User: This site on a betaproteobacterial 3-hydroxyacyl-CoA dehydrogenase mixes greasy side chains with charged ones. How can a nanobody cover the former without stranding the latter away from water?

Target sequence: MSNFIVRKVAVLGAGVMGAQIAAHCVNAKVPVVLFDLPAKEGPKNGIVLKAIEGLKKLSPAPLGNKDDAACIEVANYDDHLELLKGCDLIIEA

Starting nanobody: EVKLVESGGGLVQPGGSLRLSCAASGFTGTFYVMGWYRQTPGKQRDLVADIFDSGKIAYGDSVKGRFTISRDNTKNTVYLQMNSLKPEDTAVYYCAALDVEEPPNLYWGQGTQVTVSS

Computed backbone of the complex, before any changes:
């Protein structure tokens, strides 16, 4: 790569660290998509959604503004790998 | 160390065919998904095809009906049969494999050039 411009980040793994990395991206106004496995029950993005909900309960708060949780794009490995197309940086969390 | 090595690229005339192979070494399990992506200079990598360990397959819109992906889990190898090739298929084709451990690991090959030109 001769030039490197980060327009969007993909985070693989919606554990505690992955969700917080996604929050940092949002705080820095960098678009981010957060991936995990599809949930076996309920909404397919349920694992990621639960991780994002968990961010709101942490102290100190990872998100500078709690409403910014909606800025984290949710995805799963079964349905959304095409979203990697738009991502300049992929973080394995 | 996990390594993905692509082979089978080359120069072909429009309407022709190529078969790409990608073998993974240094990995003892089964990848959650293996697939092919392609990139032209100055552009982002596009999905060509994914094949999951479940047998589910996804193709990029521009290759549906012309390309066929398959995998051999006993060899940790993925294949791409490319038929009815067009000049717009010219790109570097990268093999990818995702392991869903904690943390997940996404591996890429070094790429193989496919050139479709008369």
């Amino acid at each position: 790569m001769s030039n490197f411009i980060v327009r969007k980040v993909a985070v693989l793994g919606a554990g505690v660290m992955g969700a917080q990395i996604a929050a940092h991206c949002v705080n820095a106004k960098v678009p981010v998509v957060l991936f995990d496995l599809p949930a076996k029950e309920g909404p397919k993005n349920g694992i990621v959604l639960k991780a994002i909900e968990g961010l709101k309960k942490l102290s100190p708060a990872p998100l500078g503004n709690k409403d910014d949780a909606a800025c984290i794009e949710v995805a799963n490995y079964d349905d959304h790998l095409e979203l990697l197309k738009g991502c300049d940086l992929i973080i394995e969390a | 160390e996990v390594k993905l090595v692509e082979s089978g690229g080359g120069l072909v005339q429009p309407g022709g065919s190529l078969r790409l192979s990608c073998a993974a070494s240094g990995f003892t399990g089964t990848f959650y998904v293996m697939g092919w992506y392609r990139q032209t200079p100055g552009k982002q990598r596009d999905l060509v095809a994914d094949i999951f360990d479940s047998g589910k397959i996804a193709y990029g819109d521009s290759v549906k009906g012309r390309f066929t992906i398959s995998r051999d889990n006993t060899k940790n190898t993925v294949y791409l049969q490319m038929n009815s090739l067009k000049p717009e298929d010219t790109a570097v084709y990268y093999c990818a494999a995702l392991d869903v451990e904690e943390p997940p690991n996404l591996y890429w090959g070094q790429g193989t050039q496919v050139t479709v030109s008369s």

Advisor: Generally, by pairing nonpolar surfaces and giving buried polar groups a partner. Every structure and outcome here is a model's prediction, not a laboratory measurement. Numbering runs sequentially along each chain, with no antibody scheme. Each variant is compared with the parent sequence, the best design so far.

User: Identify the impact of Y to R at position 32 on binding strength.

Advisor: Predicted binding strength decreases. In CDR1, Y32 rests against target L37 and Y77 and hydrogen-bonds to D78. With arginine, the binder has no reliable placement. A flexible, charged chain probably substitutes poorly for the ring, even beside an acid.

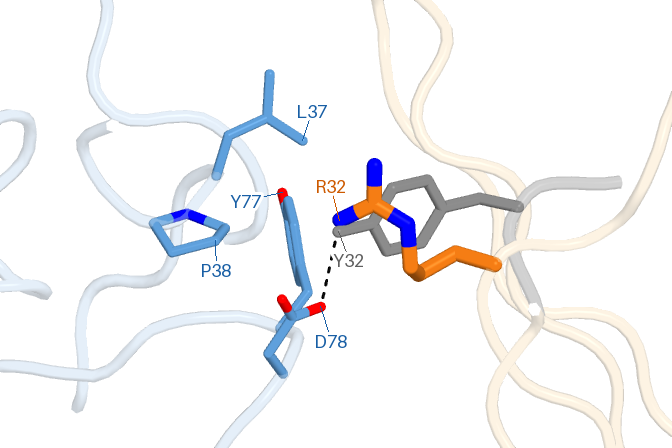
Y to R at position 32, old side chain gray and new orange, with target L37, P38, Y77 and D78 in blue. In every panel, a dashed line is a polar contact in that particular model; only those that persist from model to model count as bonds in the text.

User: Is binding impaired by K to R at position 56?

Advisor: Yes, it is predicted to be impaired. In CDR2, K56 forms a salt bridge with target D79 and hydrogen-bonds to the D78 backbone. Arginine keeps the charge, yet the pose becomes uncertain, suggesting that shape matters too.

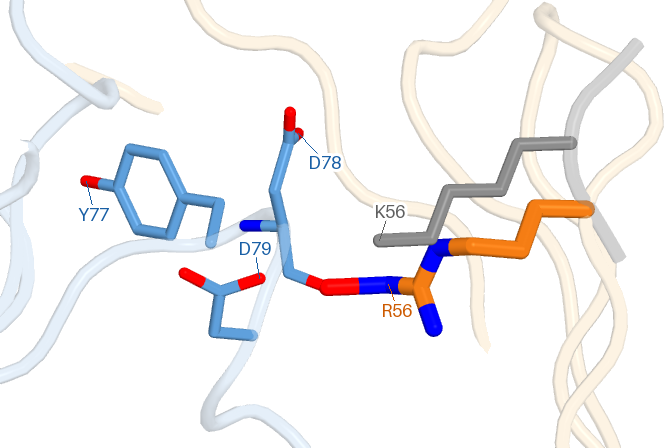
K to R at position 56, with target Y77, D78 and D79.

User: Weaker or stronger: the binder with V to Q at position 100?

Advisor: Weaker, as modelled. V100 in CDR3 sits against target L37 and Y77, and glutamine yields no dependable pose. Its polar amide presumably suits this greasy patch poorly.

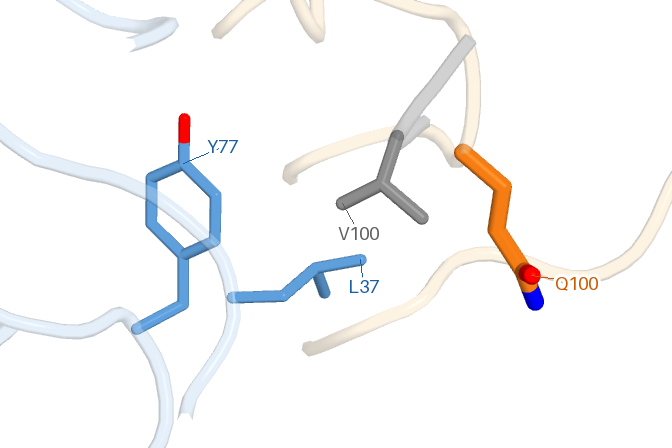
V to Q at position 100, with target L37 and Y77.

User: Rate Y to K at position 32 plus V to A at position 33: helps, hurts, or neutral?

Advisor: The pair hurts predicted binding. It removes the Y32 ring and trims its CDR1 neighbor V33, which contacts target L81. The binding arrangement becomes unclear. Lost nonpolar surface is a plausible cause, but neither mutation can be singled out.

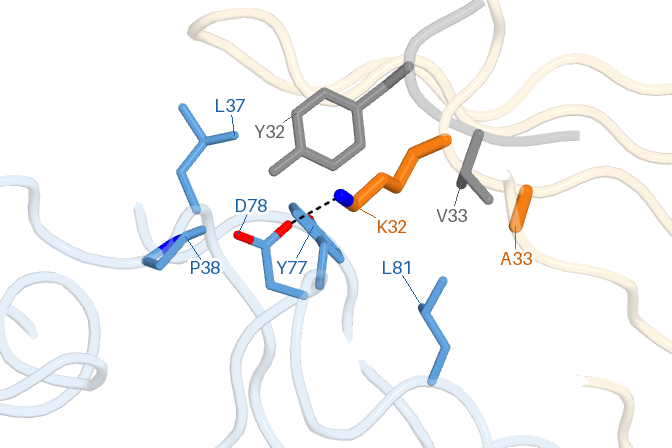
Y to K at position 32 and V to A at position 33, with target L37, Y77, D78 and L81.

User: Would A to N at position 58 strengthen the binder's grip?

Advisor: Yes, the predicted grip strengthens greatly. A58 in CDR2 has no steady contact, while asparagine just brushes target D78. Elsewhere, binder F52 loses contact with target L81, and binder K56 comes near the like-charged target K44. An amide may suit this acidic edge, but the contacts don't explain so large a gain. This variant becomes the parent sequence.

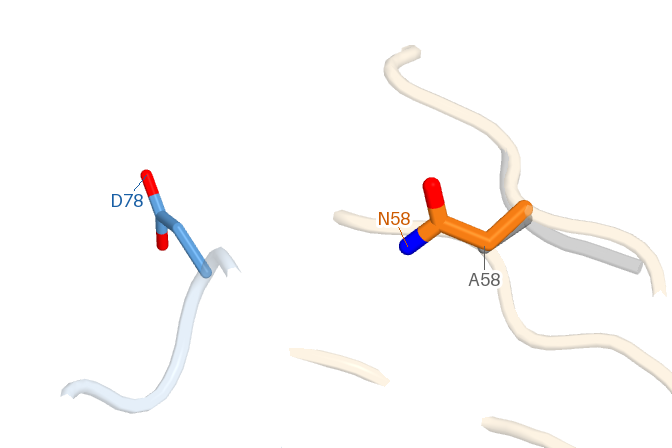
A to N at position 58, with target D78.

User: What does F to R at position 52 do to binding strength?

Advisor: Computed binding strength increases. F52 in CDR2 lies against target Y77 and D78. Arginine hydrogen-bonds to both backbones and forms a salt bridge with D78 while still pressing against it. Binder K56 also settles against D78 and away from target K44. A positive hydrogen-bond donor seems to suit this acidic loop, and R52 is carried forward.

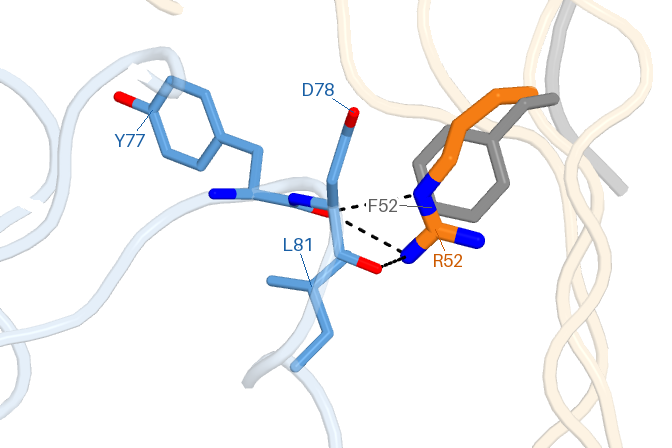
F to R at position 52, with target Y77, D78 and L81.

User: Does P to G at position 104 impair binding?

Advisor: Yes, severely, according to the prediction. P104 in CDR3 fits against target L12 and G13, and with glycine no convincing pose emerges. Losing the ring probably removes packing surface and loosens the loop.

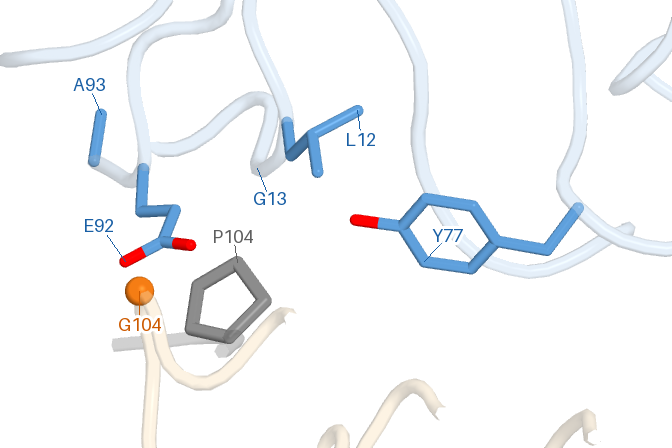
P to G at position 104, laid onto the parent's pose, with target L12, G13 and Y77.

User: Is the binder weaker or stronger with E to G at position 102?

Advisor: Neither; predicted binding is about the same. This CDR3 position makes no lasting target contact with either residue, which may explain its tolerance. The parent sequence keeps E102.

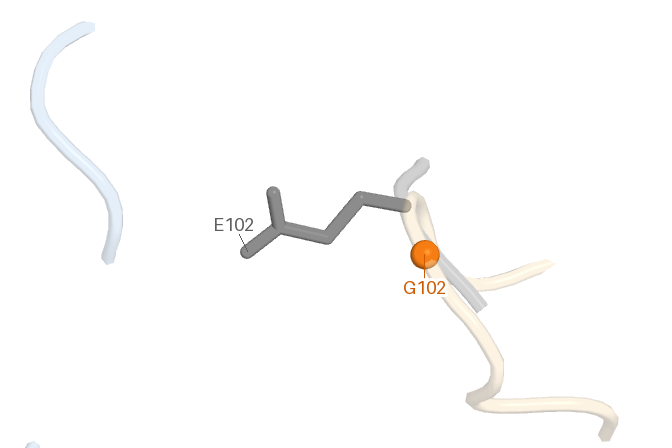
E to G at position 102, with no target residue close enough to draw.

User: Does L to F at position 98 help, hurt, or make no difference?

Advisor: It hurts modelled binding badly. L98 in CDR3 leans on target Y77, whereas the phenylalanine variant cannot be placed reliably. Both are nonpolar, so the larger, flat ring probably fits poorly.

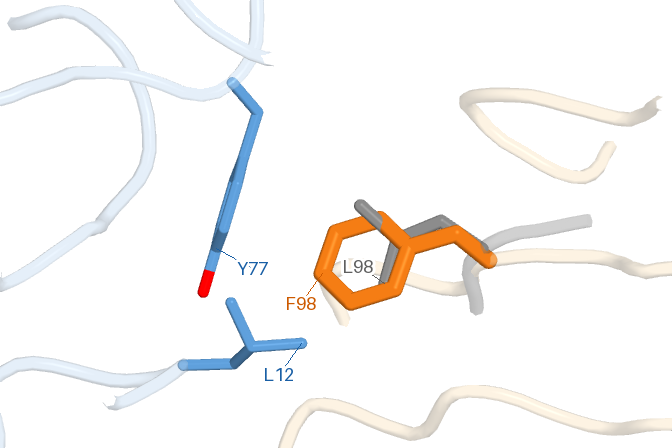
L to F at position 98, with target L12 and Y77.

User: Would L to V at position 106 tighten the grip?

Advisor: No, the expected grip is far weaker. L106 in CDR3 reaches the target's strand residues L12 and I90. Valine keeps L12 and the backbone hydrogen bond to target E92 but misses I90, and binder K56 stops packing against target D78. Shorter reach may contribute, though these losses don't fully explain the drop.

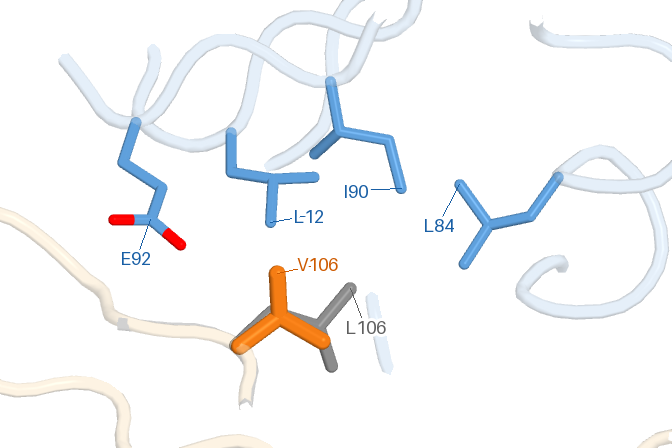
L to V at position 106, with target L12, L84, I90 and E92.

User: Identify the impact of R to L at position 52 together with P to H at position 104.

Advisor: Predicted binding strength decreases. L52 still touches target D78 but gives up arginine's hydrogen bonds and salt bridge. H104 keeps proline's contacts and adds hydrogen bonds to target Y77 and, backbone to backbone, A93. Binder N105 gains one to target E92, while binder K56 and L106 lose packing against target D78 and I90, respectively. The losses may outweigh the new bonds, but the mutations' effects can't be separated.

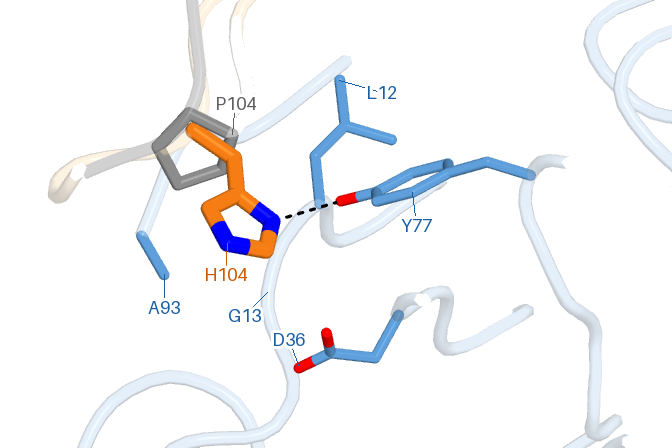
P to H at position 104, with target L12, G13, Y77 and A93.

User: Is binding impaired by R to K at position 52 plus N to H at position 105?

Advisor: Not at all; it is predicted to improve. K52 retains packing and a backbone hydrogen bond at target D78, losing the salt bridge and the bond to target Y77. In CDR3, N105 only grazes target E92, whereas histidine lies against it and hydrogen-bonds to it. Binder K56 loses its D78 contacts and nears target K44 again, and binder L106 leaves target I90. The closer hold on E92 may compensate, but credit belongs to the pair, and both enter the parent sequence.

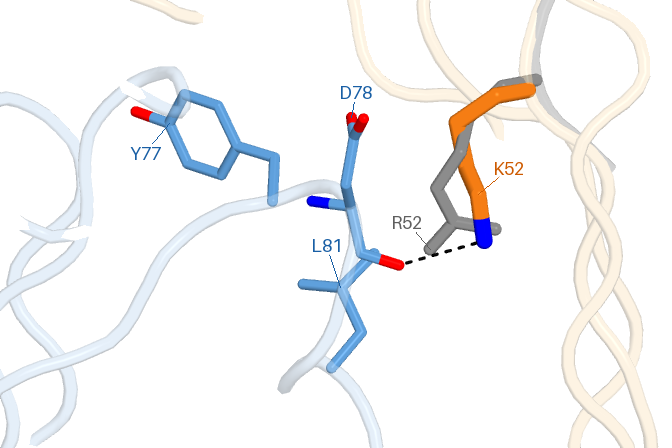
R to K at position 52, with target Y77, D78 and L81.

User: Weaker or stronger: P to I at position 104 with H to A at position 105?

Advisor: Weaker, by prediction. I104 keeps proline's contact with target L12 and adds Y77 and E92, but A105 loses the hydrogen bond and scarcely reaches E92. Binder Y37 gains a hydrogen bond to the target L81 backbone, and binder L106 regains target I90. The added contacts may not repay losing proline's stiffness and histidine's bond together.

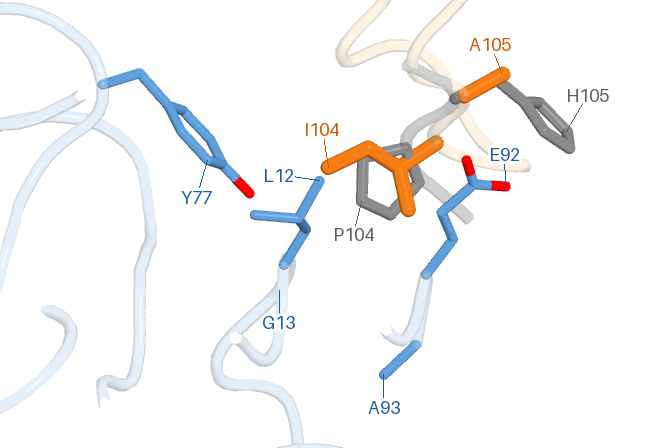
P to I at position 104 and H to A at position 105, with target L12, Y77 and E92.

User: How do you rate Y to V at position 32 plus P to E at position 103?

Advisor: It hurts computed binding greatly. In the parent, Y32 lies against target L37, Y77 and D78, hydrogen-bonding to the last, while P103 in CDR3 skims target E92 and A93. The variant has no trustworthy pose. Losing the ring, placing an acid near E92, or both could be responsible.

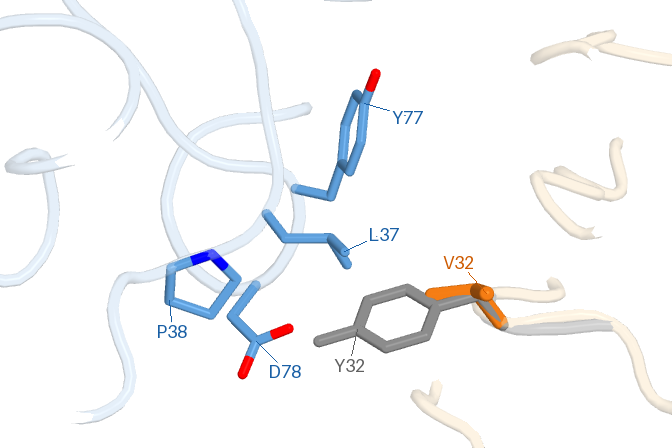
Y to V at position 32, laid onto the parent's pose, with target L37, Y77 and D78.

User: Would Y to F at position 32 with L to F at position 98 strengthen the grip?

Advisor: No, the predicted grip weakens sharply. F32 lacks the hydroxyl for bonding to target D78, F98 replaces the leucine against target Y77, and the pose is unresolved. The mutation at 98 is very damaging alone in an earlier parent, so this says little about the hydroxyl's worth.

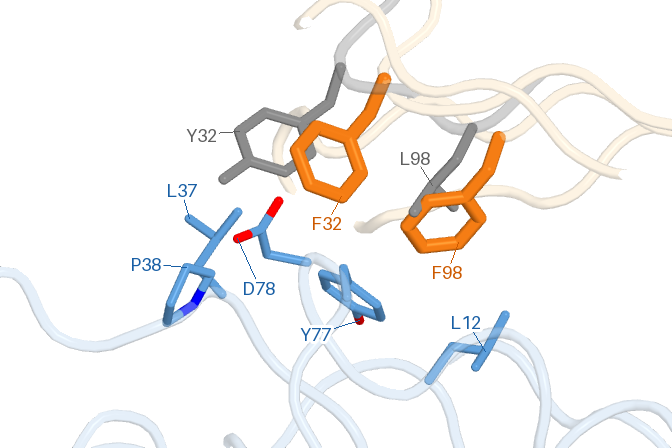
Y to F at position 32 and L to F at position 98, with target L12, L37, Y77 and D78.

User: How does H to R at position 105 affect binding strength?

Advisor: Modelled binding strength is essentially unaffected. Arginine trades histidine's hydrogen bond and packing at target E92 for a salt bridge, and binder L106 regains target I90. Either way of engaging the acid seems to serve. The parent sequence keeps H105.

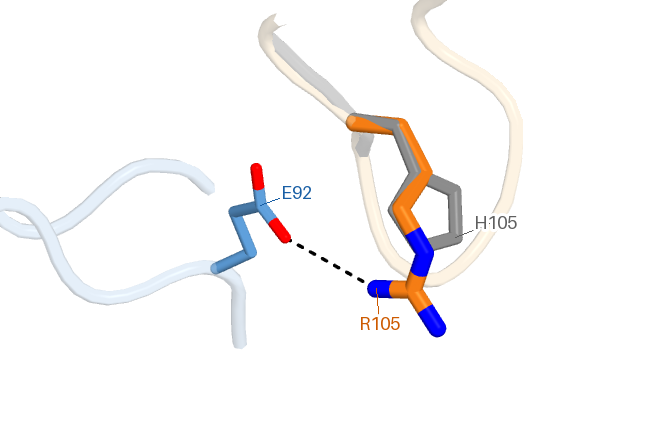
H to R at position 105, with target E92.

User: Is binding impaired by Y to L at position 32?

Advisor: Yes, heavily, in the prediction. Leucine still meets target Y77 but loses L37 and D78, hydrogen bond included, and the binder shifts. Nonpolar character alone apparently cannot replace tyrosine's reach and polar tip.

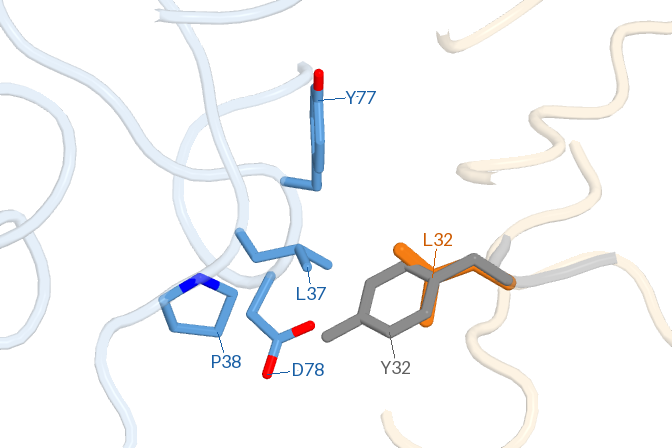
Y to L at position 32, with target L37, P38, Y77 and D78.

User: Which design ranks best overall, and what does this target want from a binder?

Advisor: The best carries F to K at position 52, A to N at position 58 and N to H at position 105: EVKLVESGGGLVQPGGSLRLSCAASGFTGTFYVMGWYRQTPGKQRDLVADIKDSGKINYGDSVKGRFTISRDNTKNTVYLQMNSLKPEDTAVYYCAALDVEEPPHLYWGQGTQVTVSS

Its predicted binding is far better than the starting design's, and its interface is modelled with confidence.

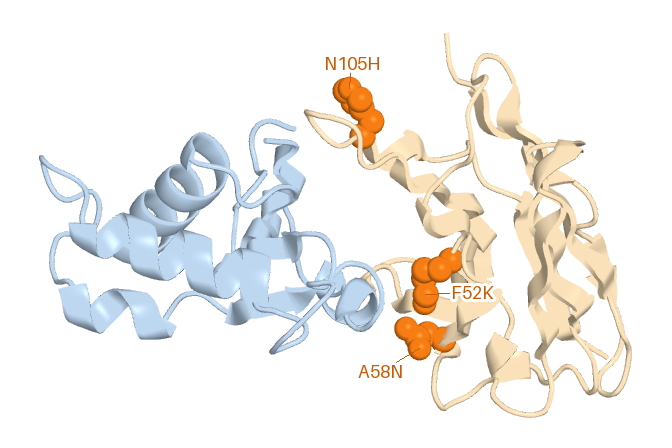
The whole final complex, target pale blue and binder pale orange, with side chains that differ from the start as orange spheres.

The predictions favor a closely fitted nonpolar center. That means tyrosine at 32, leucine at 98 and valine at 100 around the target's L37 and Y77 patch, with proline at 104 and leucine at 106 against target L12.

Around it, they favor polar partners for the target's acids. Lysine or arginine at 52 engages D78, and asparagine at 58 hydrogen-bonds to that residue's backbone in the best design. Lysine at 56 pairs with D79, and histidine or arginine at 105 with E92. The binder's framework also takes part, including a salt bridge from D46 to target K85, though no variant tests it.

They disfavor replacing the binder's Y32, putting glutamine at 100, enlarging 98, shortening 106 or placing glycine at 104. Even a swap that preserves charge, such as K to R at position 56, can lower predicted binding, and extra contacts do not guarantee a better design.